The site on this carboxymuconolactone decarboxylase family protein, from a Candidatus Jordarchaeia archaeon, poses a problem of mixed chemistry. Its helices present phenylalanines and small aliphatic side chains right beside glutamates, lysines and arginines, so a binder has to meet greasy and charged surface within one footprint.

The target sequence is: MSPKGEEALKAFQKFSEEFPEDFKRFTAFAAKPYAFFDPKTRELIITTILATKGYESEFKFHLNELVRNGFTVEELRNLLLLILTYLGAPKFLQVFRWCKEEGKL

The binder is a nanobody (VHH) that starts as: QVKLEESGGGLVQAGGSLRLSCAASGRTLSSYLMGWFRQTPGKERELVAAILPSGGTAHYADSVKGRFTISRDNAKSTVYLQMNSLKPEDTAVYYCAALRIPPIYFYWGPGTQVTVSS

In silico complex, binder last:
Amino acid sequence: MSPKGEEALKAFQKFSEEFPEDFKRFTAFAAKPYAFFDPKTRELIITTILATKGYESEFKFHLNELVRNGFTVEELRNLLLLILTYLGAPKFLQVFRWCKEEGKL
Amino acid sequence: QVKLEESGGGLVQAGGSLRLSCAASGRTLSSYLMGWFRQTPGKERELVAAILPSGGTAHYADSVKGRFTISRDNAKSTVYLQMNSLKPEDTAVYYCAALRIPPIYFYWGPGTQVTVSS
């Protein structure tokens, strides 16, 4: 885990200790989509949302999870075509680069 | 990636006890917040207990406080739920969960059935 990852985890632990009822509520509702959607569908939705927001490292993490859950190269190419159609060439080229850097294209 | 598998479920009479185990493979649990959830048919999964990576702090649903104890053994990559004074209302499928931060990501086991008869 990176130094920033350790810092985020420590902050979350502090949150749970100082706000135990809110922590329990947060954990319960945050877990719902992970039980509701099958993993492939869930990761497709999250990865697509992250693509629109420019969150590169978060996109790459969820892209890797999406592929691990069975998303194919053909499916990824068609996702990129949808991004091109609805968000334009600049966003398409950015997300295409991210996919190449992760070795998924 | 973390793969979780629960064991220890079964049928027990009210007032009895069970100990659930959750074994992890693929990665160490030492950096994950671990938890137990339960679900009855037609209802959402609800949090039962959670334990911090450090193993010192645990959180419980109000309905199980004083009766259930969560613990973790990071050396064995295992999390436990000791369930005492069981009630018919505790009947559910119990799921082990691992929470990664960052980013927020939940891993689930397939679940183990606990049935409490009166």
């Amino acid at each position: 885990m990176s130094p920033k990852g350790e810092e985020a985890l420590k902050a979350f632990q502090k949150f749970s200790e100082e706000f135990p009822e809110d922590f329990k509520r947060f954990t319960a509702f945050a877990a719902k989509p992970y039980a509701f959607f099958d993993p492939k569908t869930r990761e497709l939705i999250i990865t697509t949302i992250l693509a629109t927001k420019g969150y590169e490292s978060e996109f790459k993490f969820h892209l890797n999870e999406l592929v691990r859950n069975g998303f194919t190269v053909e499916e990824l190419r068609n996702l990129l075509l949808l991004i091109l159609t609805y968000l334009g060439a600049p966003k398409f080229l950015q997300v295409f680069r991210w996919c190449k850097e992760e070795g998924k294209l | 990636q973390v793969k979780l598998e629960e064991s220890g479920g079964g049928l027990v009479q009210a007032g009895g006890s069970l100990r659930l185990s959750c074994a992890a493979s693929g990665r160490t649990l030492s950096s994950y917040l671990m938890g137990w959830f339960r679900q009855t048919p037609g209802k959402e999964r609800e949090l039962v207990a959670a334990i911090l990576p450090s193993g010192g702090t645990a959180h419980y649903a109000d309905s199980v406080k004083g009766r259930f104890t969560i613990s973790r053994d990071n050396a064995k990559s295992t999390v436990y739920l000791q369930m005492n004074s069981l009630k018919p209302e505790d009947t559910a499928v119990y799921y082990c969960a691992a929470l990664r931060i960052p980013p927020i990501y939940f891993y689930w086991g397939p679940g183990t059935q606990v049935t409490v008869s009166s």

Numbering runs sequentially along each chain and follows no antibody scheme. Structures and outcomes alike come from a computer model of the interface, with nothing measured in a lab. Each variant is made from the best design so far, called the reference, and compared with it.

The first variant is L52F/I104W. In the starting binder, Leu52 of CDR2 rests against target Gln13 and Glu17, while Ile104 of CDR3 touches target Phe26 and makes a backbone hydrogen bond to Tyr34. Predicted binding is improved, and this becomes the reference. Phe52 now lies against target Leu9, Phe12, Gln13, Ser16 and Phe23, and Trp104 adds target Phe12 and Ala30 to the old contacts. The larger rings probably cover more hydrophobic surface, though their contributions cannot be separated here.

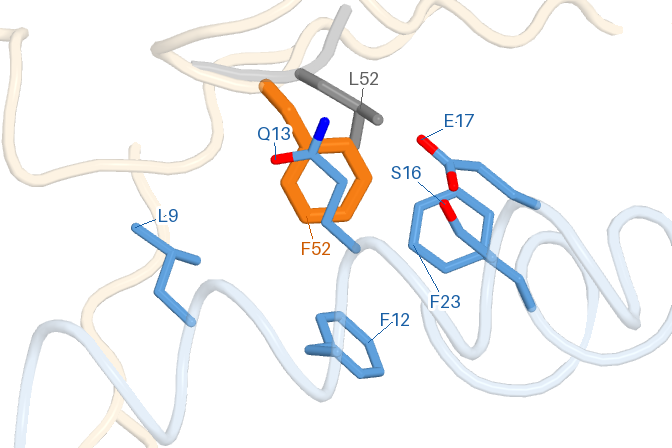
L52F is shown with the old side chain in gray, the new one in orange, and target Leu9, Phe12, Gln13, Ser16, Glu17 and Phe23 in blue. Dashes in these pictures mark polar contacts in a single prediction; a bond that most other predictions lack is treated as absent in the text.

A50G/F52Y/R100W alters that new phenylalanine along with binder Ala50, which touches target Phe23, and binder Arg100, which touches target Phe61. By the model, this variant is far less likely to bind, and it is dropped. It cannot be placed on the target with confidence, so there are no contacts to read. Burying a tyrosine hydroxyl may be costly, but either other replacement could be responsible.

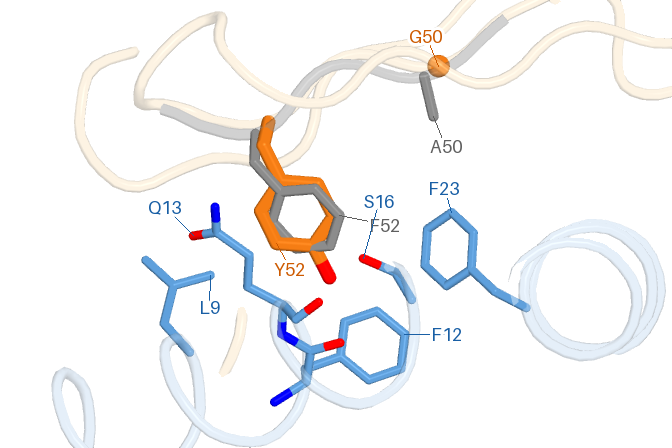
F52Y and A50G are shown with target Leu9, Phe12, Gln13, Ser16 and Phe23.

In S31T/P102D/P103Y, the outgoing binder residues Ser31, Pro102 and Pro103 touch target Met1, Gly5 and Phe61, respectively. The result is a better predicted binder, and all three replacements are carried forward. Thr31 and Asp102 keep the same partners, while Tyr103 spreads across target Ser57, Glu58 and Phe61 and forms a backbone hydrogen bond to His62. That wider contact may help, as may freeing the loop of two prolines.

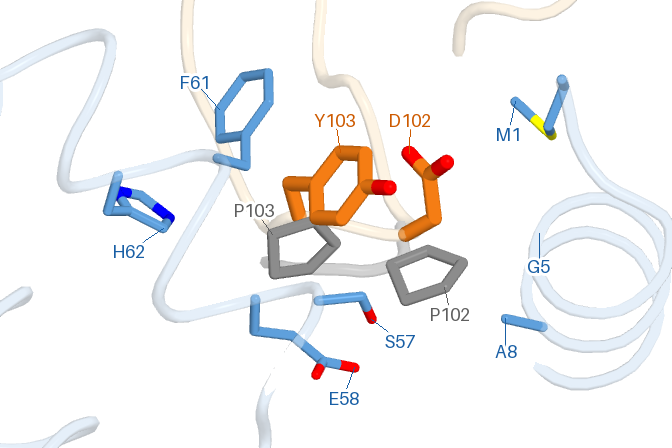
P103Y and P102D appear with target Gly5, Ala8, Ser57, Glu58, Phe61 and His62.

I101V/Y103P shortens binder Ile101, which sits on target Ala8, Leu9 and Phe12, and returns the tyrosine beside target Phe61 to proline. Predicted binding is about the same, so the reference stays. Val101 reaches everything isoleucine did. Pro103 gives up target Ser57 and the His62 bond, while binder Asp102 gains a salt bridge to target Lys4. Either the lost contacts matter little or gains elsewhere offset them.

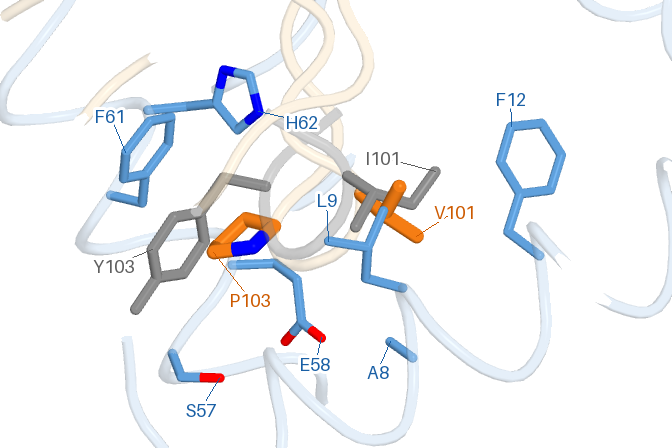
I101V and Y103P are drawn with target Ala8, Leu9, Phe12, Glu58, Phe61 and His62.

L33I/F52K changes binder Leu33 of CDR1 and Phe52, both in contact with target Phe12 and Phe23. The variant is expected to be a much weaker binder and is discarded. Ile33 keeps both partners. Lys52 trades all the ring's packing for a salt bridge to target Glu17, and binder Ser54 and Thr57 lose their hydrogen bonds to the target. A surface ion pair seems a poor substitute for covering this hydrophobic patch.

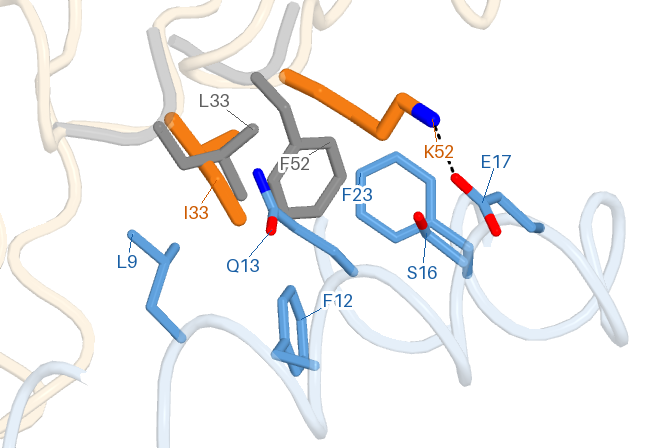
F52K and L33I are shown with target Leu9, Phe12, Gln13, Glu17 and Phe23.

D102P/Y105T replaces binder Asp102, next to target Gly5, and binder Tyr105, which contacts target Tyr34, Glu43, Phe61, His62 and Glu65 and hydrogen bonds to Arg42. The model finds it about as likely to bind, and the reference is retained. Pro102 still meets Gly5, but Thr105 touches only Phe61. The contacts do not explain why so much can be lost at so little cost.

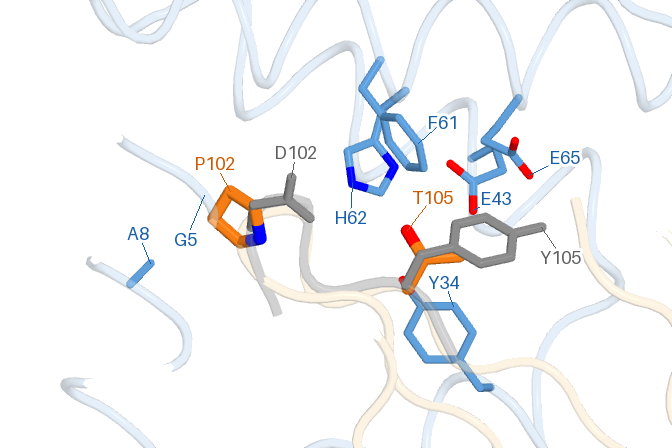
Y105T and D102P appear with target Gly5, Tyr34, Glu43, Phe61, His62 and Glu65.

T31R/F106W enlarges binder Thr31, which touches target Met1, and binder Phe106, which lies on target Ala30, Ala31 and Tyr34. Predicted binding is essentially unchanged, and neither replacement is kept. Arg31 stays with Met1, while Trp106 exchanges target Ala30 for Thr27. This small-residue stretch of helix apparently accepts either aromatic ring.

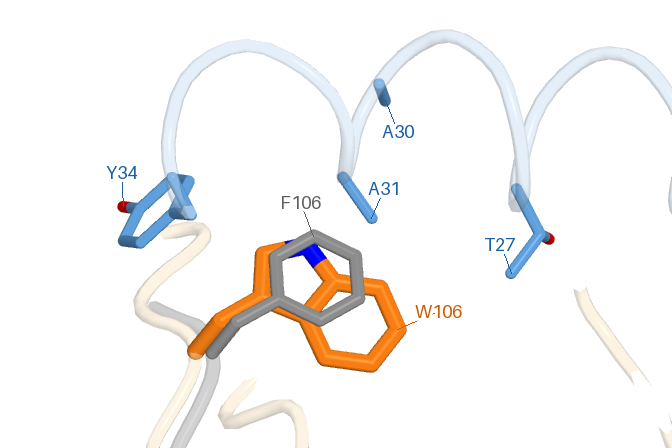
F106W is drawn with target Thr27, Ala30, Ala31 and Tyr34.

With T31V/F52G, the binder threonine beside target Met1 becomes valine, and the ring spanning target Leu9, Phe12 and Phe23 is removed. Predicted binding is greatly reduced, leaving the reference in place. Val31 still touches Met1, but Gly52 has no consistent contact, and neighboring hydrogen bonds to target Gln13 disappear. The ring probably both fills space and helps position the rest of CDR2.

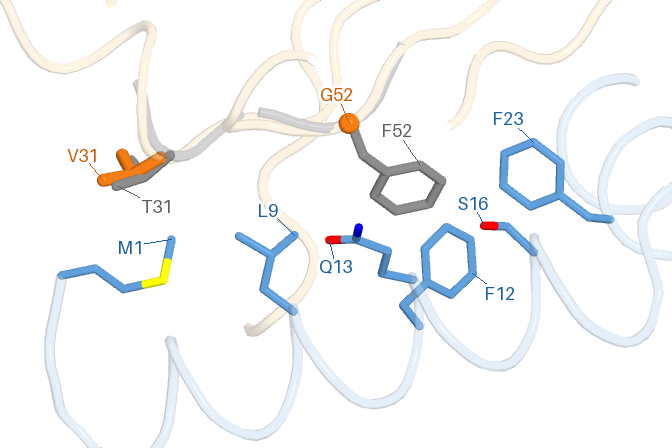
F52G and T31V are shown with target Met1, Leu9, Phe12, Gln13 and Phe23.

T57S/H59A trims two polar CDR2 residues. Binder Thr57 hydrogen bonds to target Gln13 and Glu17, and binder His59 hydrogen bonds to target Ser16 while touching Pro20, Phe23 and Lys24. This is a poorer predicted binder and is set aside. Ser57 only grazes its partners, and Ala59 retains just Phe23 and Lys24. Shorter side chains likely cost both hydrogen bonding and packing, in unknown shares.

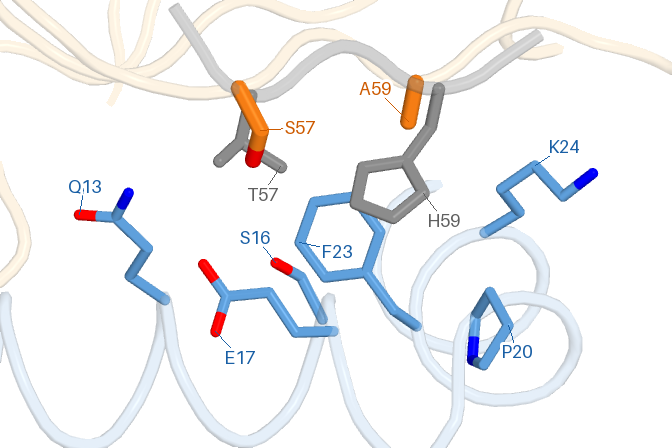
H59A and T57S appear with target Gln13, Ser16, Glu17, Pro20, Phe23 and Lys24.

Y103P/W104F acts on binder Tyr103, against target Ser57, Glu58 and Phe61, and binder Trp104, against target Phe12, Phe26 and Ala30. The variant is less likely to bind, by the model, and is not adopted. Pro103 touches only Glu58, and Phe104 no longer reaches Phe12. Since Y103P is tolerated alongside I101V, suspicion falls on the smaller ring at 104, although it is not tested alone.

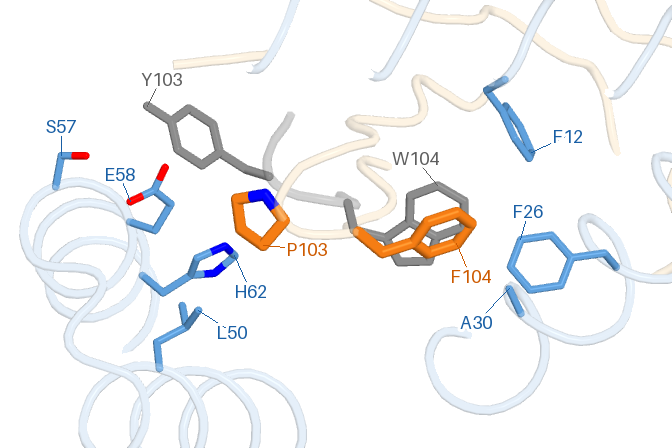
W104F and Y103P are drawn with target Phe12, Phe26, Ala30, Ser57, Glu58 and His62.

T57N/Y103F swaps the binder threonine bonded to target Gln13 and Glu17 and strips the hydroxyl from the binder tyrosine on target Phe61. Predicted binding holds about level, and the reference stands. Asn57 hydrogen bonds to target Ser16 instead, and Phe103 preserves the tyrosine's contacts. The hydroxyl looks dispensable, and position 57 seems able to use a different polar partner.

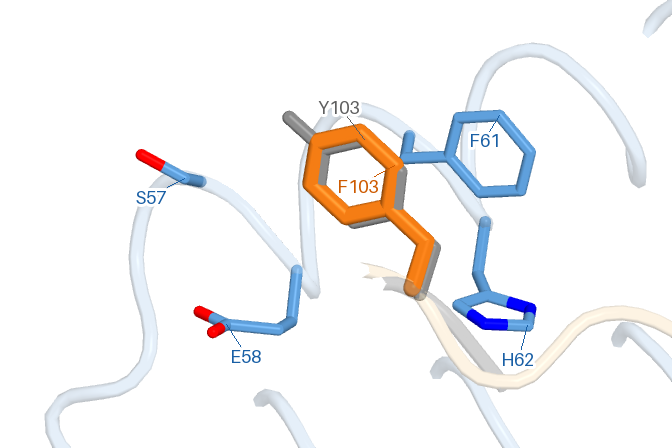
Y103F is shown with target Ser57, Glu58, Phe61 and His62.

L33W/Y107R replaces binder Leu33, on target Phe12 and Phe23, and binder Tyr107, which only brushes target Phe61. A weaker binder is expected, so neither is carried forward. Trp33 adds target Thr27, but binder Ala50, Ser54 and His59 each lose contact with a target partner, and Arg107 sits near target Arg42. Crowding of CDR2 and repulsion between the arginines are both plausible causes.

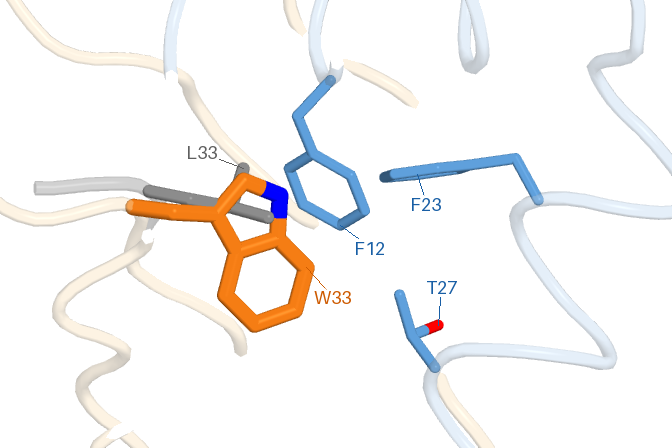
L33W appears with target Phe12, Phe23 and Thr27.

I101V/D102L concerns binder Ile101, on target Ala8, Leu9 and Phe12, and binder Asp102, on target Gly5. The model rates the variant more likely to bind, and it becomes the reference. Val101 keeps the same partners, Leu102 lies along target Lys4, Gly5 and Ala8, and binder Phe106 gains a backbone hydrogen bond to target Tyr34. Leucine is the likelier contributor, as it can cover the helix surface that glycine and alanine leave open, but it is not isolated from I101V.

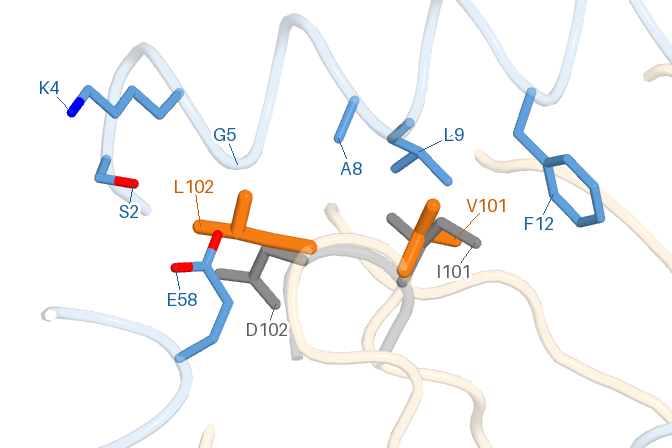
I101V and D102L are drawn with target Lys4, Gly5, Ala8, Leu9 and Phe12.

Y103S/Y105M exchanges two binder tyrosines. In this reference, Tyr103 touches target Glu58 and Phe61, and Tyr105 touches target Glu43, Phe61 and Glu65, hydrogen bonding to the last. Predicted binding is reduced, and the tyrosines stay. Ser103 keeps Phe61 and the backbone bond to target His62, while Met105 contacts target Tyr34, Glu43, Phe61 and His62. Each position has lost its ring in an earlier variant without evident cost, so removing both together may be the problem.

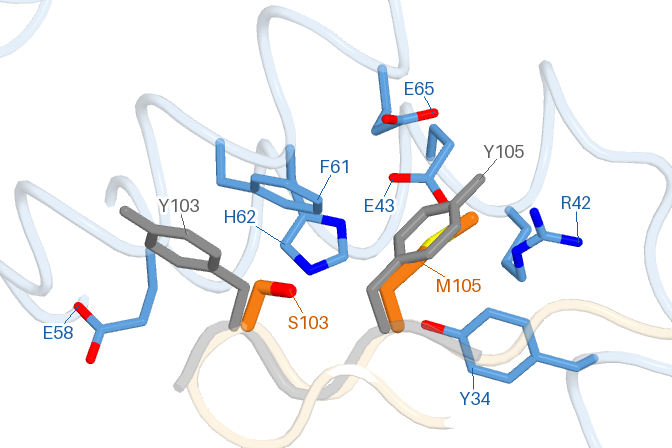
Y105M and Y103S are shown with target Tyr34, Glu43, Glu58, Phe61, His62 and Glu65.

F52H/F106T puts polar side chains in place of binder Phe52, on the patch around target Phe12 and Phe23, and binder Phe106, on target Ala30, Ala31 and Tyr34. It is a far poorer predicted binder and is rejected. The model finds no reliable arrangement for the complex. Weakening two hydrophobic contacts at once is a reasonable explanation, but no modelled contacts can confirm it.

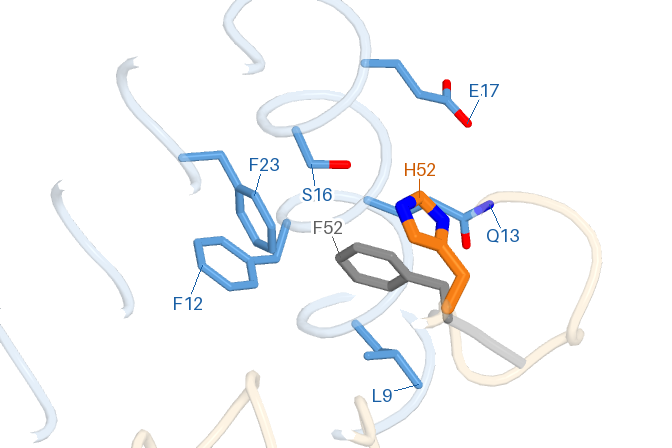
F52H is laid onto the earlier design's pose, with target Leu9, Phe12, Gln13, Ser16, Glu17 and Phe23.

V101I/Y103F/F106A spans CDR3, where Val101 touches target Ala8, Leu9 and Phe12, Tyr103 touches target Glu58 and Phe61, and Phe106 touches target Ala30, Ala31 and Tyr34. The variant is expected to bind more weakly and is not kept. Ile101 and Phe103 retain the existing contacts, whereas Ala106 holds only Tyr34. Isoleucine and phenylalanine have been tolerated at those positions, so uncovering the target's alanines is the probable cost.

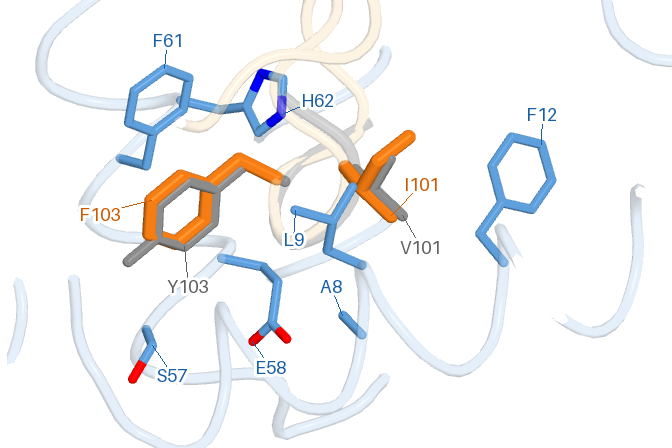
Y103F and V101I appear with target Ala8, Leu9, Phe12, Ser57, Glu58 and Phe61.

Y103P/W104F returns, now on the reference carrying Val101 and Leu102. Here binder Tyr103 meets target Glu58, Phe61 and His62, and binder Trp104 meets target Phe12, Phe26 and Ala30. Predicted binding is again reduced, and the reference holds. Pro103 keeps Glu58 and Phe61, and Phe104 picks up target Tyr34 and a backbone bond to His62 but again misses Phe12. The repeat supports the idea that tryptophan's longer reach matters.

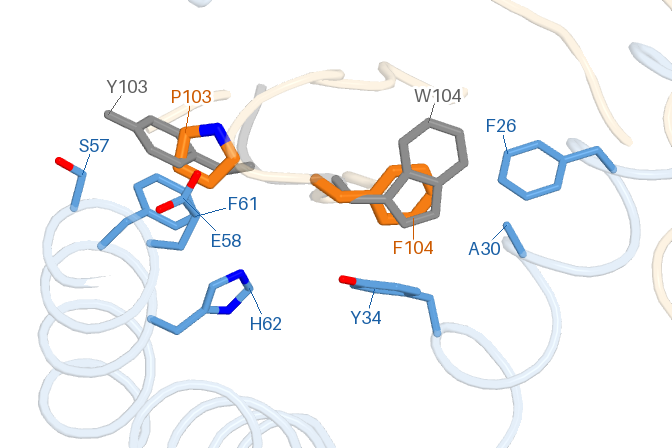
W104F and Y103P are drawn with target Phe26, Ala30, Tyr34, Glu58, Phe61 and His62.

Y32V/H59F changes binder Tyr32, in glancing contact with target Leu9, and binder His59, which bonds to target Ser16 and lies against Pro20, Phe23 and Lys24. By the model, the variant is less likely to bind, and it is dropped. Val32 remains marginal. Phe59 loses Ser16 while keeping the other partners, and binder Ala50 and Thr57 lose packing. As with alanine at 59, the missing hydrogen bond is a plausible cause, though Y32V may contribute.

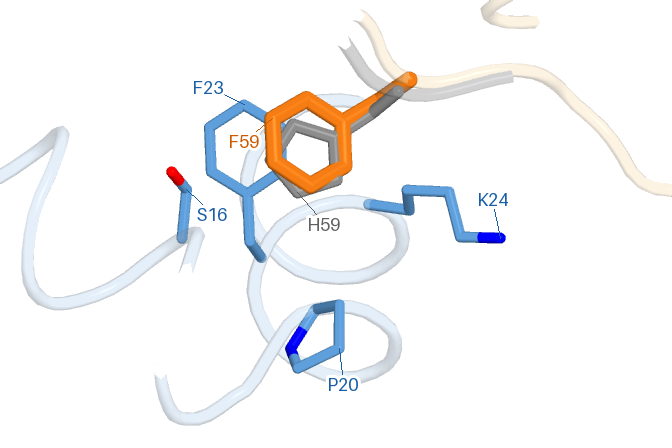
H59F is shown with target Ser16, Pro20, Phe23 and Lys24.

The best design overall carries S31T/L52F/I101V/P102L/P103Y/I104W. It is a far better predicted binder than the start, and its interface is modelled with confidence.

Its sequence is: QVKLEESGGGLVQAGGSLRLSCAASGRTLSTYLMGWFRQTPGKERELVAAIFPSGGTAHYADSVKGRFTISRDNAKSTVYLQMNSLKPEDTAVYYCAALRVLYWYFYWGPGTQVTVSS

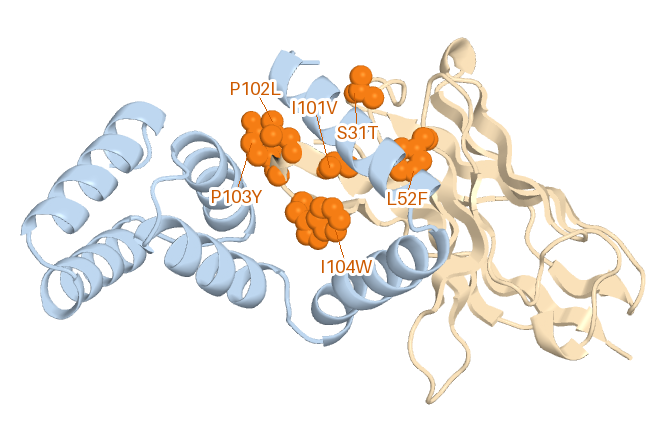
The whole final complex shows the target in pale blue and the binder in pale orange, with side chains that differ from the start as orange spheres.

The predictions favor a binder that covers the hydrophobic surface around target Phe12, Phe23 and Phe26 with aromatic rings. Phenylalanine at binder position 52 has the strongest support: every variant with tyrosine, lysine, glycine or histidine there fares far worse, though each also carries other replacements. Tryptophan appears preferred at binder 104, where it bridges target Phe12 and Phe26. Binder 106 suits phenylalanine or tryptophan over target Ala31 and Tyr34.

Around that core, the model favors aliphatic side chains along the target's first helix, with valine or isoleucine at binder 101 and leucine at 102. It also favors hydrogen-bonding residues facing target Gln13, Ser16 and Glu17, namely histidine at binder 59 and threonine or asparagine at 57. Binder position 31 seems permissive, and 103 and 105 are more forgiving than their contacts suggest, although keeping at least one ring near target Phe61 looks prudent. The predictions argue against small or polar residues at binder 52 and 106 and, more tentatively, against extra bulk at binder 33 or a positive charge near target Arg42.